# Fitting a helical minibinder to an RluA family pseudouridine synthase

The starting design is an 85-residue minibinder that lays its first helix across the strands of an RluA family pseudouridine synthase from Balneolaceae. Its N-terminal tail runs alongside one strand, and two other helices approach the edges of the site. All structures and binding outcomes here come from computation, not experiment.

Target: MEHTETDPDIPIVYEDRHLLIIDKPHNLLSQEDHTGDADVLRLCKEYLNKQSSASGGSYLGLVQRLDRPVGGLMVLAKDSATARSLSKQISDRLVQKTYLAVVYGSPPANGVLTHYLLKDQQKNVVETASEKNKNAKKAVLSFAKLLEVDHLSLLSIHLQTGRPHQIRVQLSEEGYPIWGDYKYGTQNKPDGRTIALRASELIFKHPKTQKEMHFELPPPEEHPWNRFSN

Starting binder: SVQPVEDPDVMALLLASALRYHLYRTRDPDFREVMDQVQEITERGGLSVAARAELRGVLRQLAENQSDADLRRQYEAAEERVAAS

Structure prediction before any mutation:
Amino acid sequence: MEHTETDPDIPIVYEDRHLLIIDKPHNLLSQEDHTGDADVLRLCKEYLNKQSSASGGSYLGLVQRLDRPVGGLMVLAKDSATARSLSKQISDRLVQKTYLAVVYGSPPANGVLTHYLLKDQQKNVVETASEKNKNAKKAVLSFAKLLEVDHLSLLSIHLQTGRPHQIRVQLSEEGYPIWGDYKYGTQNKPDGRTIALRASELIFKHPKTQKEMHFELPPPEEHPWNRFSN
Amino acid sequence: SVQPVEDPDVMALLLASALRYHLYRTRDPDFREVMDQVQEITERGGLSVAARAELRGVLRQLAENQSDADLRRQYEAAEERVAAS
């Protein structure tokens, strides 16, 4: 028996001629992979094609990716010049991106994690390795603990590097796995589709106007995020 | 192992995001740890003009939206300390 799920709805946070900013749902690919499952690029291109009466595909460029289970803010470029401009800002470290995560345990009030990460392409799993491993890539993140309730902590996280699965692996390696992470967390996850990790804030310069663009998302209202609100 | 955050501008960004989370959703849980961290980076010094502006902006918003006079004074005092750093 085959069951077909409908494509997820992707909230649009902001749109103009050059930019599309979305709130990516959890459990959605950023771009097509071998599974053929739904992805941000395809769905957002379909949205843009519906807004236009012109035949042929709309351009849409992906300049950063979020892991499939990770939700939150993404910026998409509606033309190639915009994609190049955003890519340069990212390369020049002029884009500020902040994540929020709910983790198990009681990490310090703040800190920096440095690891060397190896991706196993066949298993789609990332693990830590020795600094001396020539195939391992350096991964650096900073965090601040915002709140702690019982055995859970809310962290704000800034990435110096952008390695696959970086936040999830680095926190798990230090004993603070992200709530709901089926791959790097505990084996007794609720369903593995929703992990408590979101891209919550994004700051960059508009490619054409040079205005500072500042986007932020309210925290989710579901468990475990609601443990940190009244 | 966890190492200290050495870049105060990175810390200021992290803490500003934390305080903004409070503004939007959290209704006065115990934020003492975040406010202690704000005080620590302010006393350490070395914040850029942009990082100070970011922290001051969010602290001002928290004060303006706070009905509890003691908490409002705490946010105002923190904003003034960042301004003076």

On the binder's first helix, Leu14 rests against target residues that include Ser142, Phe143 and Ala144, while Arg20 forms salt bridges with the target's Glu201 and Glu216. Each step is compared with the reference, the best design up to that point.

## Helix 3 and the start of helix 1

With p.Glu54Gly, predicted affinity is higher. The binder's Glu54, on helix 3, sits near the target's Glu201, whereas glycine makes no lasting contact. Relief of repulsion between the two negative charges is the likely reason. This design becomes the reference.

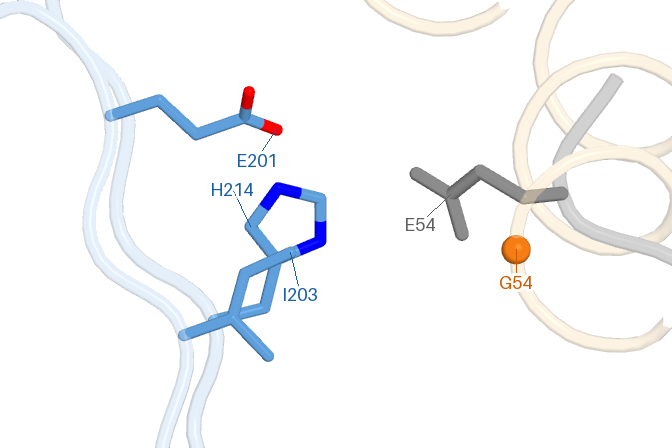
p.Glu54Gly near target Glu201, Ile203 and His214, with the old side chain gray, the new one orange and target residues blue. Each close-up shows one of several predicted models, with close polar atoms joined by dashes; the text goes by what most predictions agree on, which may be fewer bonds.

The substitution p.Val10Tyr is predicted to be very damaging. Early in helix 1, valine only grazes the target's Ser142, while tyrosine hydrogen-bonds to its Arg93 and leans on Gln160. These added contacts do not explain the drop, and valine stays.

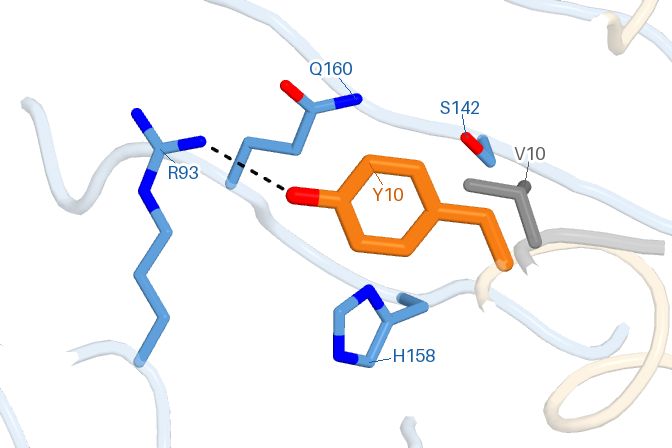
p.Val10Tyr beside target Arg93, Ser142, His158 and Gln160.

The combination p.Val10Tyr/p.Thr26Gly/p.Ala50Pro is expected to be a stronger binder, and all three substitutions enter the reference. Tyr10 now lies against the target's Ser142, His158 and Gln160. Loop position 26 gives up a hydrogen bond to target Asn230, and Pro50 gives helix 3 a new foothold on target Leu94 and Gln96. Since tyrosine alone fares poorly, context evidently matters, though the credit cannot be divided.

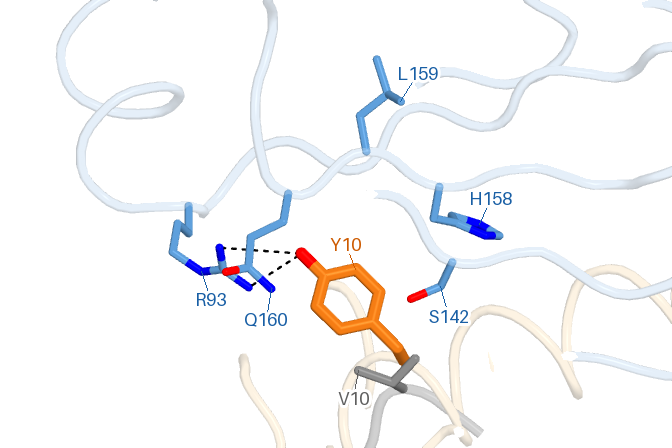
p.Val10Tyr among target Arg93, Ser142, His158, Leu159 and Gln160.

## The middle of helix 1

Predicted affinity is much lower for p.Val5Trp/p.Leu14Tyr/p.Arg20Lys. In the tail, valine fits against the target's Asn110, Gly111 and Val112, but tryptophan merely brushes Val112. Tyr14 keeps leucine's partners and Lys20 keeps both salt bridges, while Tyr10 loses target His158 and Gln160. The loosened packing may be responsible.

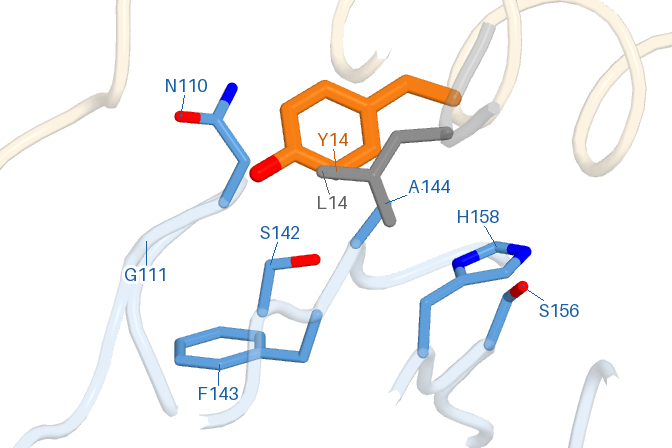
p.Leu14Tyr with target Asn110, Gly111, Ser142, Phe143, Ala144, Ser156 and His158.

By the score, p.Arg20Pro is far inferior, and the binder can no longer be placed reliably. Proline removes the charge that pairs with the target's Glu201 and Glu216, and its missing backbone NH probably disrupts the helix too.

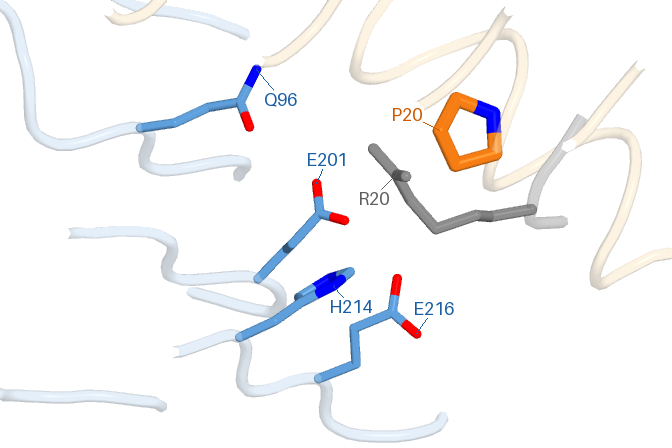
p.Arg20Pro near target Gln96, Glu201, His214 and Glu216.

Likewise, p.Leu14Pro is expected to be a much weaker binder. Of leucine's target partners Ser142, Phe143 and Ala144, proline retains only the last. Shorter reach and a strained helix are both plausible causes.

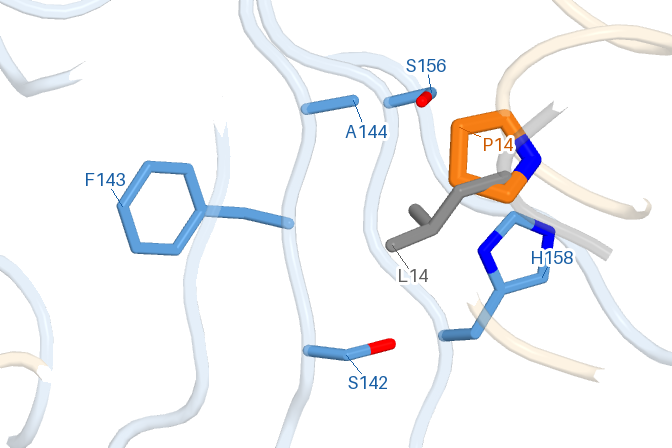
p.Leu14Pro facing target Ser142, Phe143, Ala144, Ser156 and His158.

For p.Leu13Trp/p.Ala18Met/p.Tyr24Met, predicted affinity falls sharply. Trp13 trades leucine's contact with target Gln96 for a hydrogen bond to Thr98 and broad packing from Ser142 to Ala144 and Ser156 to His158. Met18 settles on target Leu146, which alanine only skims, and Met24 keeps target Pro219 but loses Pro218. Meanwhile the binder's Val5 leaves target Asn110 and Val112, suggesting that the added bulk shifts the binder.

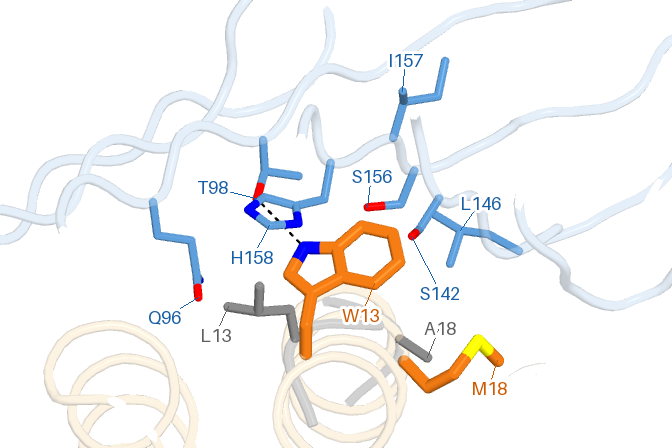
p.Leu13Trp and p.Ala18Met with target Gln96, Thr98, Ser142, Leu146, Ser156, Ile157 and His158.

The set p.Ser1Asp/p.Leu13Asn/p.Leu14Val is predicted to be severely damaging and yields no trustworthy arrangement of the complex. In the reference, Ser1 makes a backbone hydrogen bond to target Glu174, and both leucines pack against the target's strands. Aspartate could repel that glutamate, while asparagine and valine offer less nonpolar surface and suit helices less well.

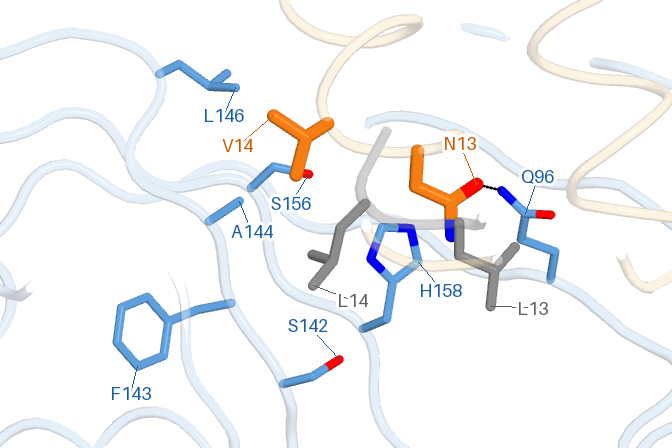
p.Leu14Val and p.Leu13Asn with target Gln96, Ser142, Phe143, Ala144, Leu146, Ser156 and His158.

With p.Arg20His, predicted affinity is lower. Both salt bridges disappear, leaving only glancing contact with the target's Glu201, His214 and Glu216. Histidine, shorter and mostly neutral, seems a poor match for this acidic patch.

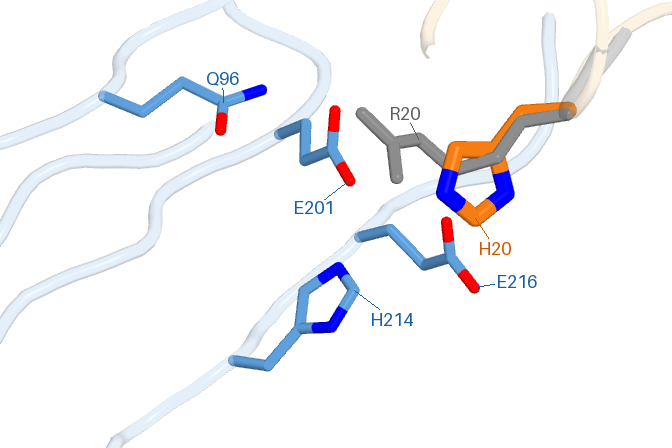
p.Arg20His near target Gln96, Glu201, His214 and Glu216.

The triple p.Tyr10Arg/p.Leu14Phe/p.Arg27His is far inferior by the score. Arg10 keeps only Ser142 of tyrosine's target partners, while Phe14 adds Ser156 and His158 to leucine's. Loop position 27 stays marginal against target Asn230. The tail also loses packing on target Pro108 and Val112, so a larger footprint at position 14 does not rescue the whole.

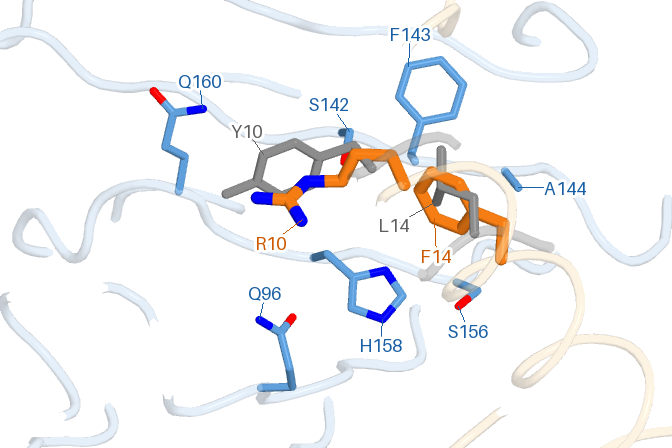
p.Leu14Phe and p.Tyr10Arg with target Gln96, Ser142, Phe143, Ala144, Ser156, His158 and Gln160.

## Helix 3 beside the target's Ile203

The substitution p.Gly54Ala is predicted to be advantageous and joins the reference. Both residues only graze the target's Ile203, but the binder's Leu13 gains a backbone hydrogen bond to target His158, and Leu14 now packs there too. Alanine may steady helix 3 without restoring glutamate's charge.

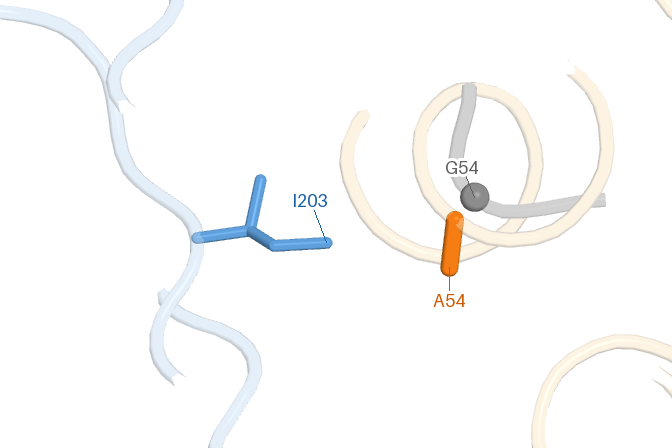
p.Gly54Ala next to target Ile203.

## Along helix 1 and into the following loop

A much weaker binder is expected from p.Leu14Met/p.Tyr21Trp/p.Tyr24Arg. Met14 loses target His158, as do the hydrogen bonds from binder Leu13 and Ser17. Trp21 keeps target Leu146, Leu147 and Leu154 and adds Leu100 and Pro219, but lacks tyrosine's hydrogen bond to the Phe228 backbone. Arg24 swaps packing on target Pro218 and Pro219 for a salt bridge to Glu216. The gains apparently fail to cover the losses.

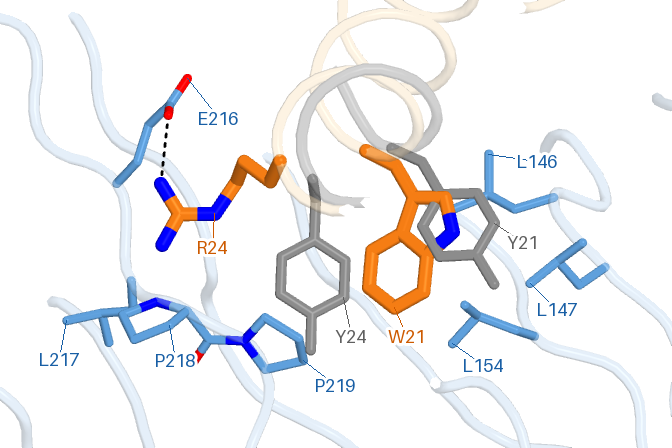
p.Tyr21Trp and p.Tyr24Arg with target Leu146, Leu147, Leu154, Glu216, Leu217, Pro218 and Pro219.

Predicted affinity is lower with p.Tyr10Leu/p.Tyr21Met/p.Val49Gly. Leu10 holds target Ser142 but misses His158 and Gln160. Met21 keeps the three target leucines and adds Pro219, yet has no hydroxyl for the Phe228 backbone. On helix 3, position 49 exchanges a faint contact with target Lys205 for one with Glu212. Either lost tyrosine could contribute.

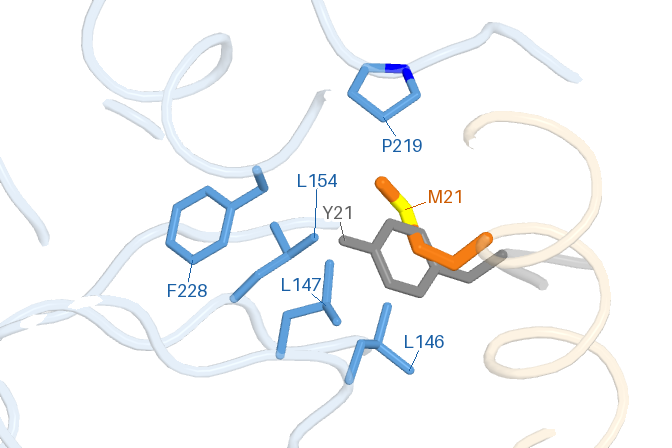
p.Tyr21Met among target Leu146, Leu147, Leu154, Pro219 and Phe228.

On its own, p.Tyr10Met is inferior by the score. Methionine reaches the target's Ser142 and His158 but not Gln160, and binder Pro50 loses target Gln96. In this background, tyrosine's flat ring appears to fit better than a flexible chain.

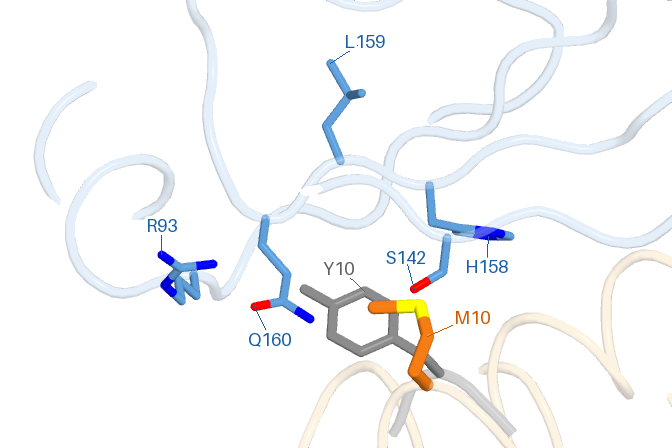
p.Tyr10Met beside target Arg93, Ser142, His158, Leu159 and Gln160.

The substitution p.Arg20Tyr is predicted to be highly damaging. Tyrosine packs against the target's Glu201, His214 and Glu216 and hydrogen-bonds to His214, but forms no salt bridges. Filling the space seems no replacement for pairing the charges.

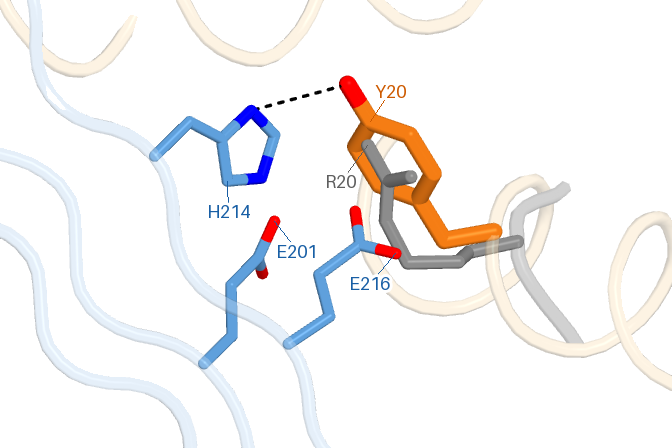
p.Arg20Tyr against target Glu201, His214 and Glu216.

The combination p.Leu13Phe/p.Ala18Met/p.Arg20His is expected to bind more weakly. Phe13 keeps target Gln96 and His158 but drops the backbone hydrogen bond, and Met18 again reaches target Leu146. His20 offers a hydrogen bond to target Glu216 in place of the salt bridges, so the result may reflect the cost seen with histidine alone.

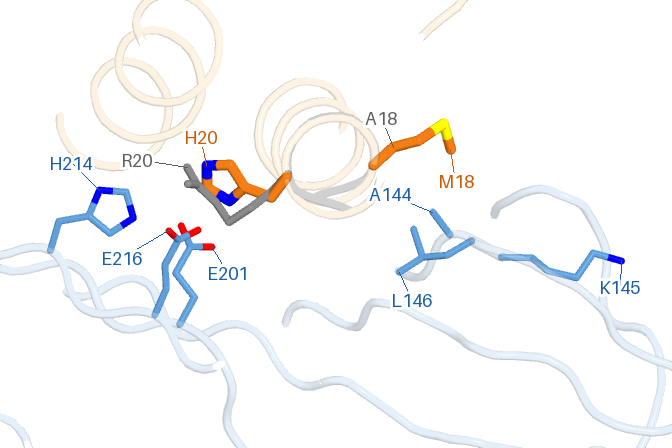
p.Arg20His and p.Ala18Met with target Ala144, Lys145, Leu146, Glu201, His214 and Glu216.

Finally, p.Arg27Lys is predicted to be tolerated, with essentially no change. Both long, basic side chains hydrogen-bond to the backbone of target Asn230 from the binder's loop. The reference keeps arginine.

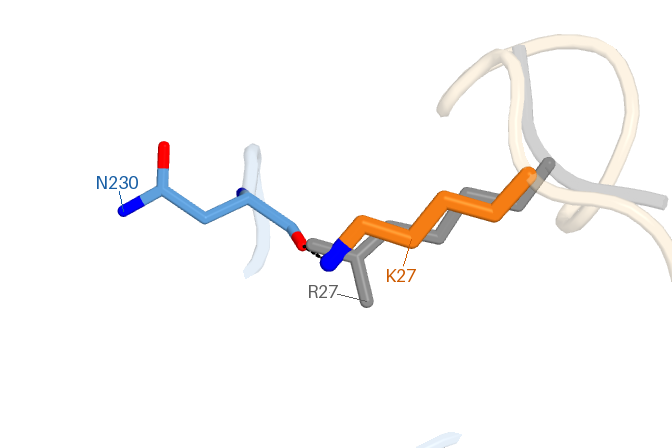
p.Arg27Lys next to target Asn230.

## The whole interface

The best design carries p.Val10Tyr/p.Thr26Gly/p.Ala50Pro/p.Glu54Ala. Its interface is modelled with confidence, and its predicted affinity is far higher than that of the starting design.

Final binder: SVQPVEDPDYMALLLASALRYHLYRGRDPDFREVMDQVQEITERGGLSVPARAALRGVLRQLAENQSDADLRRQYEAAEERVAAS

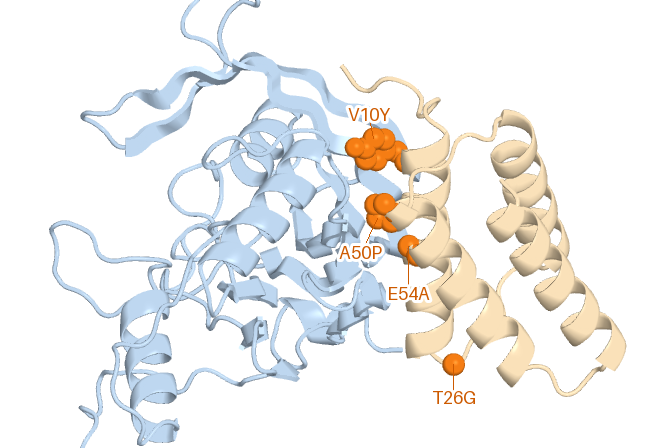
The final complex, with the target pale blue, the binder pale orange and side chains that differ from the start as orange spheres.

The predictions favor an unbroken first helix with a long, positive side chain at binder position 20, facing the target's Glu201 and Glu216. Arginine outperforms histidine, tyrosine and proline there, while lysine is never tested alone. They also favor leucines at binder positions 13 and 14 near target His158, Tyr21 against the target's leucine cluster, Tyr24 on its two prolines and a compact Val5 in the tail, although most of that evidence comes from combined substitutions.

Binder Tyr10 suits the target's Ser142, His158 and Gln160, but is favored only in designs that also carry Gly26 and Pro50. Binder position 54 does best with a small, uncharged, helix-friendly residue, and position 27 accepts either arginine or lysine. The things to avoid are proline within the first helix, a negative charge near target Glu201, and bulk that adds local contacts while loosening the tail.